Reading a nanobody interface on ApaG, swap by swap

The target is ApaG from Bacteroidota, annotated as a Co2+/Mg2+ efflux protein. The sequence used here may be just one domain of it.

Target sequence: MPMTSDLSSKVTEGIRVNVRCTYVHDESSPRHHYFLFAYKISIINESPFPVQLLRRCWHITDGYGQKREVKGKGVIGKQPHIPPGQSHEYVSGVDFTGPIGRMQGHYIMKRTTDNSLLKVEIPPFVLCYPFLNN

The binder is a nanobody of 116 residues.

Starting sequence: EVQLVESGGGQVETGGSLRLSCQASGSTSSINHIAWFRQRPGKEREFVATIALRLGIITYGSSVKGRFTISRDNAKSTVYLQMNSLKPEDTAVYYCYAESYYGDSWGQGTQVTVSS

The site lies mostly on the target's beta strands and adjoining loops. Its middle is the strand running from Val91 to Asp95, with Tyr34 and the nonpolar Val24, Leu36 and Ala38 on one side. On the other side are Arg56 and a loop carrying Ile76, Gly77 and Lys78. The nanobody meets this surface with its three binding loops, CDR1, CDR2 and CDR3, and two framework phenylalanines. Numbering is sequential along each chain and follows no antibody scheme.

All structures and binding effects here come from computation, and none has been measured. Each variant is made from the working design, the best so far, and compared with it. Swaps always refer to the binder.

We begin with p.Asn32Ala+p.Arg54Asn, which in the calculations appears to compromise binding severely. In the starting design, Asn32 of CDR1 hydrogen-bonds to the target's Ser92 and to the backbone of Gly93. Arg54 of CDR2 hydrogen-bonds to the target's Tyr34, rests on Leu36 and forms a salt bridge with Asp95. Alanine has no polar side chain, and asparagine lacks arginine's reach and charge. The variant has no reliable modelled pose, and we cannot divide the blame between the swaps.

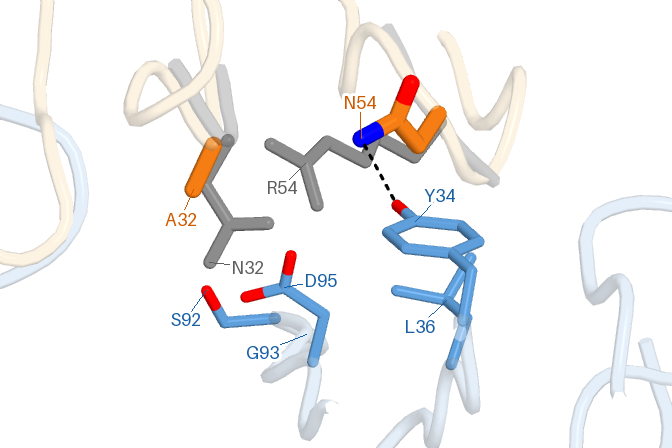
The p.Asn32Ala+p.Arg54Asn swaps, with old side chains in gray, new ones in orange, and the target's Tyr34, Leu36, Ser92, Gly93 and Asp95 in blue. Here and below, any dashes link polar atoms that lie close in one sampled model; the text follows the consensus of the predictions, so the two can differ.

Predicted binding after p.Tyr97Gly+p.Tyr101Phe is worse than that of the working design. Both positions are in CDR3. Tyr97 lies against the target's Ile76 and Gly77 and hydrogen-bonds to the Gly77 backbone, whereas glycine only grazes Ile76. Phe101 still rests on the target's Val94 and Asp95 and adds Leu36 and Gly93, but loses Tyr101's hydrogen bonds to Asp95 and its contact with Arg68. The binder's Arg54 also leaves Tyr34 and Asp95 to pair with Glu27. Any of these losses could contribute.

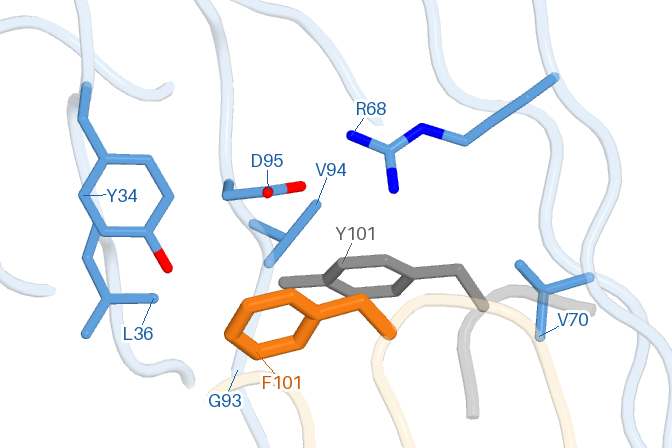
The p.Tyr101Phe swap with the target's Leu36, Arg68, Gly93, Val94 and Asp95.

Were the binder to take on p.Arg54Phe, the expected result would be a large loss of binding. A phenyl ring could in principle cover the target's Leu36, but it cannot replace arginine's hydrogen bond to Tyr34 or salt bridge with Asp95. No dependable pose emerges, which suggests that this design relies on those polar links.

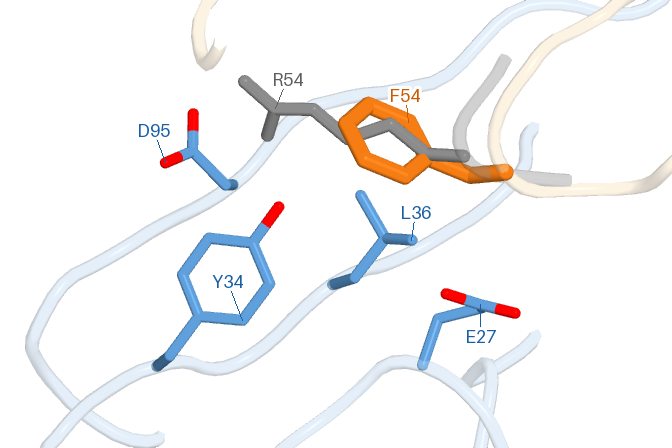
The p.Arg54Phe swap with the target's Glu27, Tyr34, Leu36 and Asp95.

The swap p.Asn32Leu leaves the nanobody a much weaker binder in the model. Leucine is close to asparagine in size but has no amide to bond with the target's Ser92 and Gly93, and the complex becomes uncertain. A likely lesson is that an exposed piece of backbone needs a polar partner as well as a good fit.

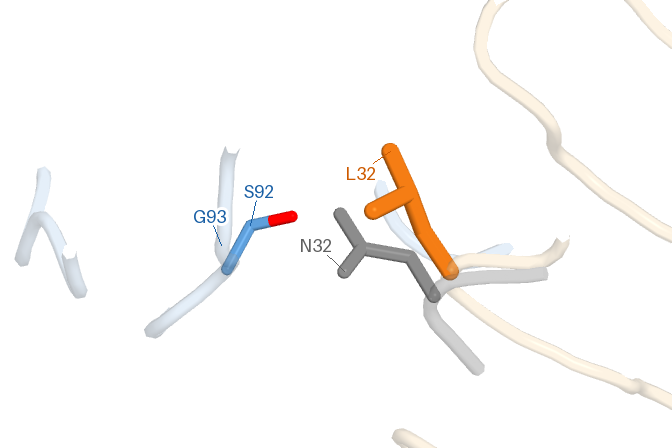
The p.Asn32Leu swap with the target's Ser92 and Gly93.

With p.Glu99Lys+p.Tyr101Arg, the binder is predicted to hold the target far less firmly. Glu99 in CDR3 touches the target's Ile76 and forms a salt bridge with Arg56, so lysine would put like charges together. Arginine at 101 also replaces the ring that lies along the target's Arg68, Val94 and Asp95. Repulsion is a plausible cause, but there is no trustworthy pose in which to check it.

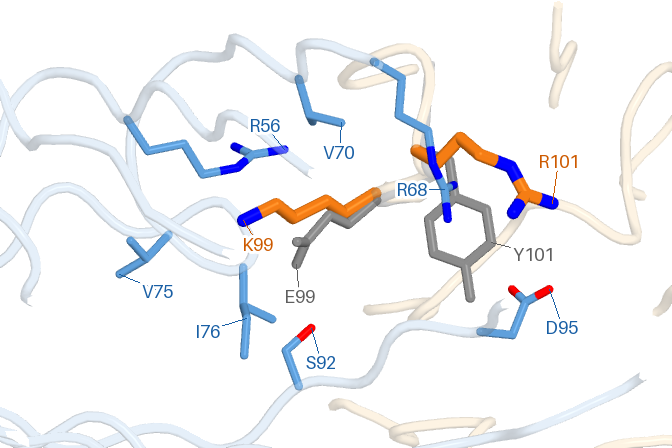
The p.Glu99Lys+p.Tyr101Arg variant laid onto the working design's pose, with the target's Arg56, Arg68, Ile76 and Asp95.

Per the calculations, p.Asp104Gln appears to weaken binding greatly. Asp104 in CDR3 makes another salt bridge with the target's Arg56 and hydrogen-bonds to the backbone of Lys73. Glutamine can still hydrogen-bond, but it is longer and uncharged, and the model cannot settle on a placement. Arg56 probably needs a compact negative partner here.

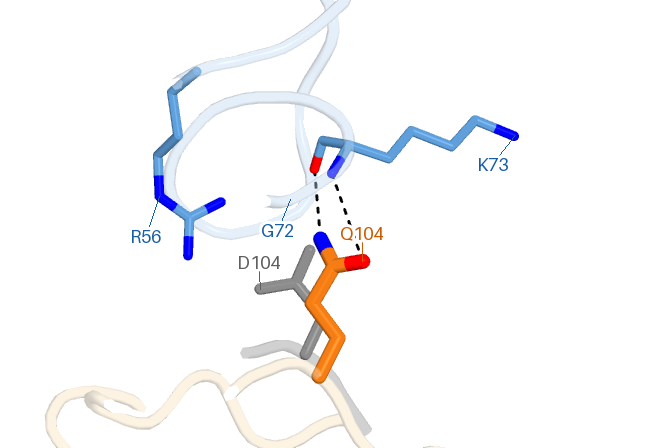
The p.Asp104Gln swap with the target's Arg56, Gly72 and Lys73.

Computed binding after p.Arg54Ala falls far below that of the working design. A methyl group is too short to stand in for arginine at the target's Tyr34, Leu36 and Asp95, and no clear pose results. Since small and bulky replacements both fare badly in this background, the missing arginine interactions are a likelier cause than crowding.

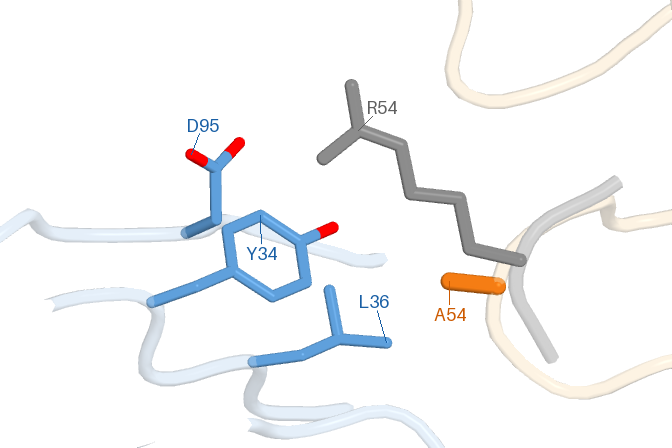
The p.Arg54Ala variant laid onto the working design's pose, with the target's Tyr34, Leu36 and Asp95.

Were the binder to carry p.Glu99Ile+p.Tyr101Arg, the predicted result would be a steep drop in binding. Isoleucine might suit the target's Ile76, but it gives up the salt bridge with Arg56. The pose is again unreliable, this time with no positive charge at 99, so repulsion there cannot explain both variants. They share the loss of Glu99 and the gain of Arg101, and do not separate the two.

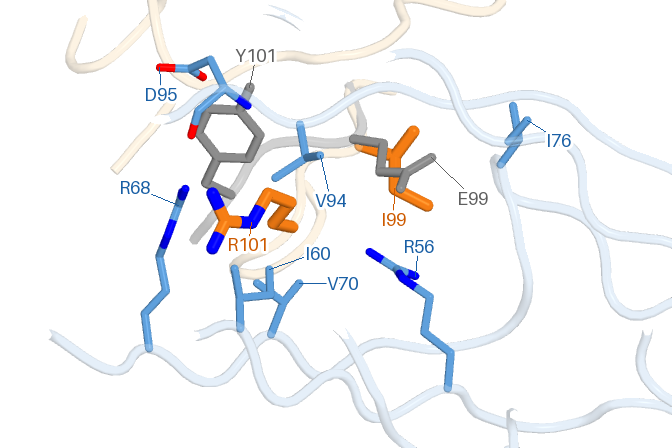
The p.Glu99Ile+p.Tyr101Arg variant laid onto the working design's pose, with the target's Arg56, Arg68, Ile76 and Asp95.

The swap p.Tyr102Thr leaves the nanobody a much stronger predicted binder. Neither residue at this CDR3 position makes steady contact with the target. Elsewhere, the binder's Asn32 stops resting on Gly93, and Tyr101 now only brushes the target's Arg68, Val70 and Asp95. The contacts do not explain the gain, though an effect on loop shape is possible. Thr102 is carried forward in the working design.

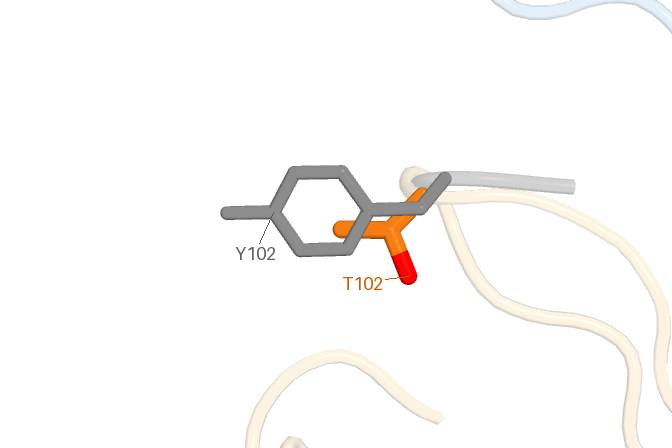
The p.Tyr102Thr swap, with no target residue close enough to be drawn.

With p.Asn32Ser, the binder is expected to grip the target much less firmly. In the working design, Asn32 hydrogen-bonds to the backbone of the target's Gly93, while serine makes no lasting contact. The binder's neighbouring His33 also trades its hydrogen bond to Ser92 for simple contact. Serine is polar but shorter, so reach seems to matter too.

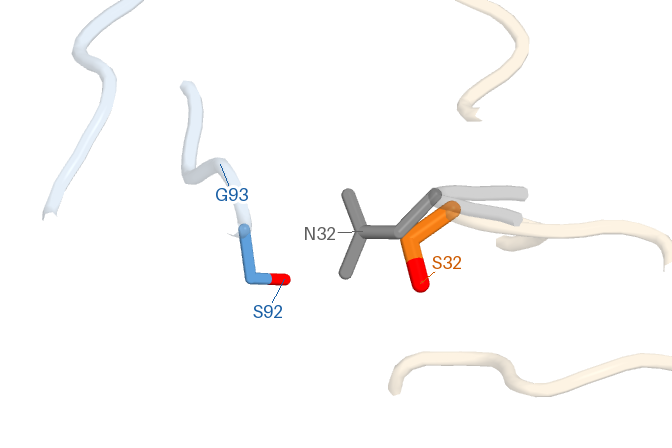
The p.Asn32Ser swap with the target's Ser92 and Gly93.

In the calculations, p.Tyr97Phe+p.Tyr101Arg appears to compromise binding badly. Phe97 keeps the ring against the target's Ile76 and Gly77 but, lacking a hydroxyl, loses the hydrogen bond to the Gly77 backbone. Arg101 gains a salt bridge with the target's Asp95 while the binder's Arg54 loses its own, so that bridge merely changes hands. The missing hydroxyl is a reasonable suspect, although this variant does not isolate it.

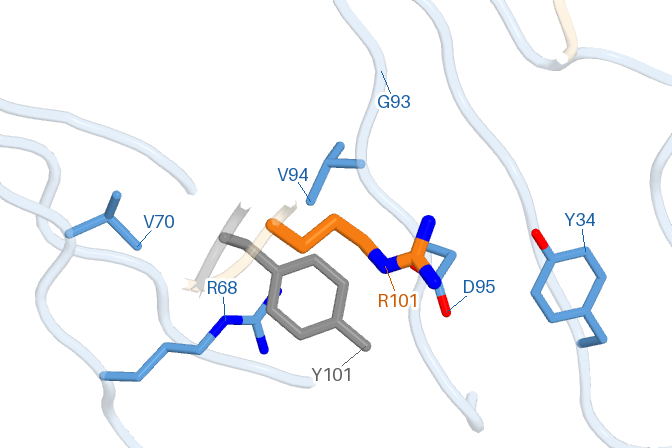
The p.Tyr101Arg swap with the target's Tyr34, Arg68, Val94 and Asp95.

Modelled binding after p.Tyr97Gln is far poorer than that of the working design. Glutamine offers hydrogen bonding but no broad ring to lay over the target's Ile76 and Gly77, and the binder's position becomes doubtful. Glycine leaves a target's backbone exposed, which probably suits a flat partner.

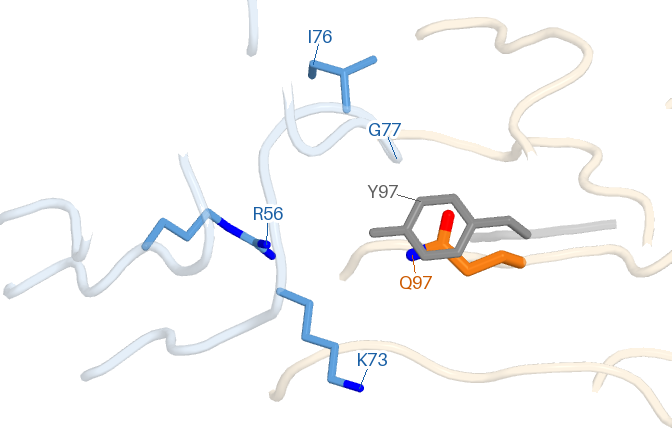
The p.Tyr97Gln swap with the target's Arg56, Lys73, Ile76 and Gly77.

Were the binder to adopt p.Tyr97Ile, the computed result would be a major loss of binding. Isoleucine is nonpolar, like the target's Ile76, but is branched and cannot hydrogen-bond to Gly77 through its side chain. It yields no convincing pose. Taken together, the swaps at 97 suggest that tyrosine's ring and hydroxyl both count.

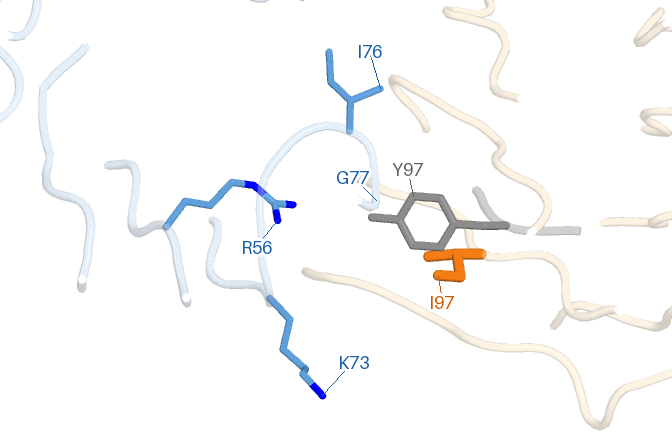
The p.Tyr97Ile swap with the target's Arg56, Lys73, Ile76 and Gly77.

Tried with Thr102 in place, p.Asn32Leu leaves the nanobody a far weaker binder by prediction. It removes the amide that bonds to the backbone of the target's Gly93, and the pose cannot be assigned with confidence. The preference for asparagine thus holds in both backgrounds.

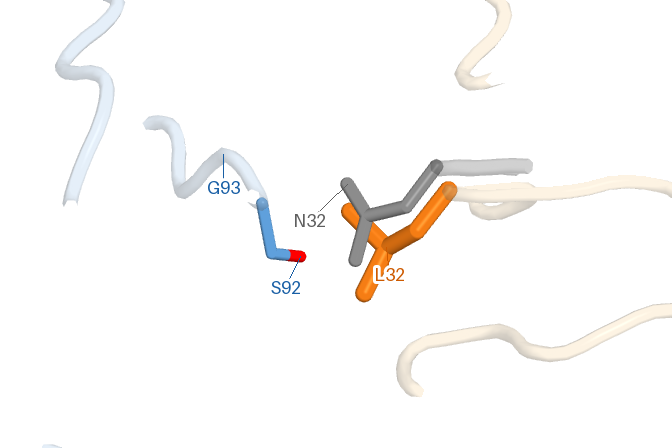
The p.Asn32Leu swap in the Thr102 design, with the target's Ser92 and Gly93.

With p.Ile34Met+p.Tyr101Arg, the binder is predicted to hold the target about as firmly as before. Position 34 in CDR1 has no steady target contact with either residue. Arg101 now lies against the target's Arg68, bringing like charges close, and forms no bridge with Asp95. Meanwhile the binder's Glu99 gains a hydrogen bond to Ser92 as His33 loses one. Arg101 can therefore be tolerated, which adds to the suspicion on its earlier partner swaps at 97 and 99. Neither swap is kept.

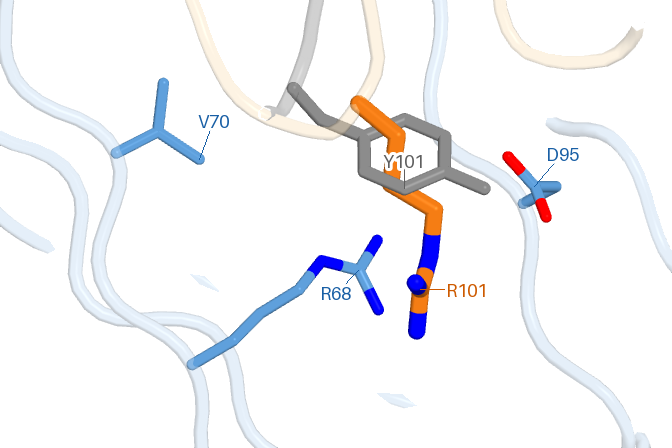
The p.Tyr101Arg swap with the target's Arg68, Val70 and Asp95.

Per the model, p.Thr50Arg+p.Tyr101Asn appears to reduce binding sharply. Thr50 in CDR2 sits against the target's Ile76, where a long, charged arginine may be hard to fit, especially near Lys78. Asparagine replaces a Tyr101 that makes only glancing contacts. That points toward position 50, but with paired swaps and no credible pose it remains an inference.

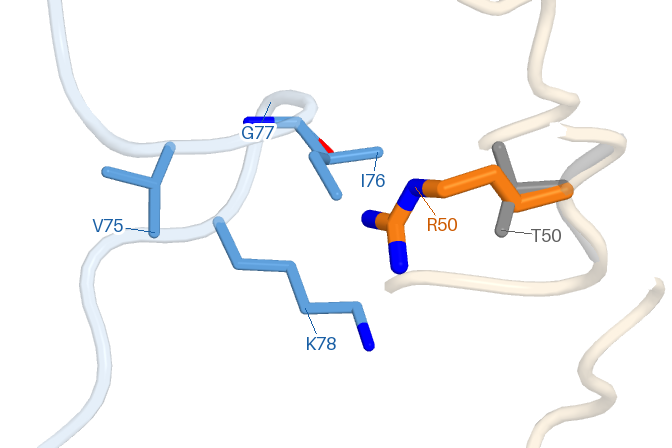
The p.Thr50Arg+p.Tyr101Asn variant laid onto the working design's pose, with the target's Val75, Ile76, Gly77 and Lys78 around position 50.

Predicted binding after p.Arg54Phe+p.Tyr101Arg is far better than that of the working design. Phe54 nestles against the target's Val24, Glu27, Leu36, Ala38 and Gly93, a largely nonpolar patch suited to a ring. Arg101 rests on Val94 and takes over the hydrogen bond to Tyr34 and the salt bridge with Asp95 that Arg54 used to make. The binder's Asn32 also regains its bond to Ser92. Both swaps join the working design.

Recall that p.Arg54Phe alone fares very poorly in the starting design. A sensible reading is that Arg101 supplies the polar links and frees position 54 to cover the nonpolar patch. However, Thr102 is also present now and may contribute, and neither new swap can claim the gain alone.

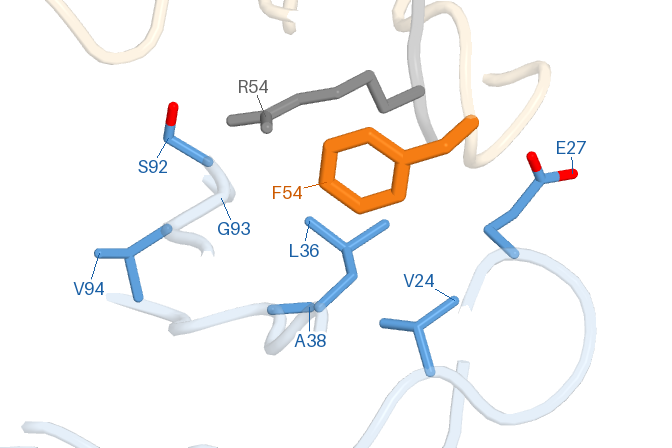
The p.Arg54Phe swap with the target's Val24, Glu27, Leu36, Ala38 and Gly93.

Were the binder to take on p.Glu99Ala, the expected result would be much weaker binding. In this working design, Glu99 touches the target's Ile76 and hydrogen-bonds to Ser92, rather than bridging to Arg56. Alanine keeps neither contact, and the binder's Phe54 also slips off Val24. Glutamate's value therefore seems to include its reach and hydrogen bonding as well as any charge pairing.

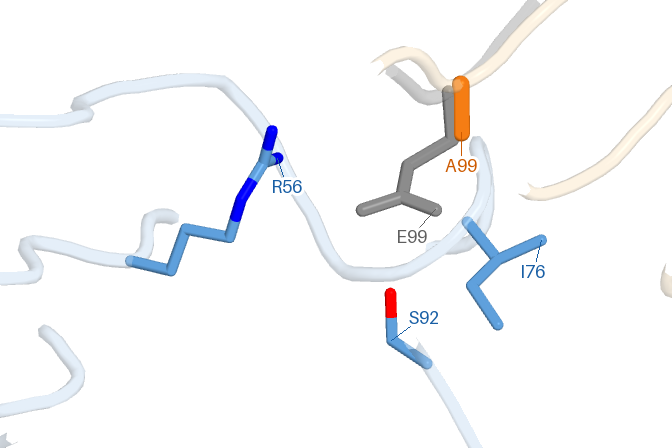
The p.Glu99Ala swap with the target's Arg56, Ile76 and Ser92.

The best design overall carries p.Arg54Phe+p.Tyr101Arg+p.Tyr102Thr. It is predicted to bind far better than the starting nanobody, and its interface is modelled with confidence.

Final sequence: EVQLVESGGGQVETGGSLRLSCQASGSTSSINHIAWFRQRPGKEREFVATIALFLGIITYGSSVKGRFTISRDNAKSTVYLQMNSLKPEDTAVYYCYAESRTGDSWGQGTQVTVSS

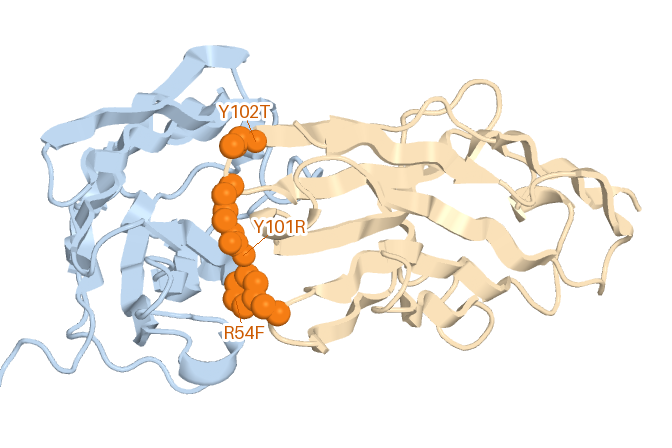
The whole final complex, with the target in pale blue, the binder in pale orange, and side chains that differ from the start as orange spheres.

For this target, the predictions favor a binder that keeps Asn32 against Ser92 and the Gly93 backbone, and Tyr97 over Ile76 and Gly77. They favor glutamate at 99, reaching Ile76 and Ser92, and aspartate at 104, paired with Arg56. They also favor an arginine for the target's Tyr34 and Asp95, best supplied from position 101 with phenylalanine at 54 covering Val24, Leu36 and Ala38. Threonine is preferred to tyrosine at 102, for reasons the contacts do not reveal. The binder's His33, Phe37, Phe47 and Leu55 complete the interface but are untested.

The predictions argue against shortening Asn32 or making it nonpolar, stripping Tyr97 of its ring or hydroxyl, replacing either CDR3 acid at 99 or 104, and, less certainly, putting arginine at 50. They also argue against removing Arg54 unless another arginine is in place to meet Tyr34 and Asp95.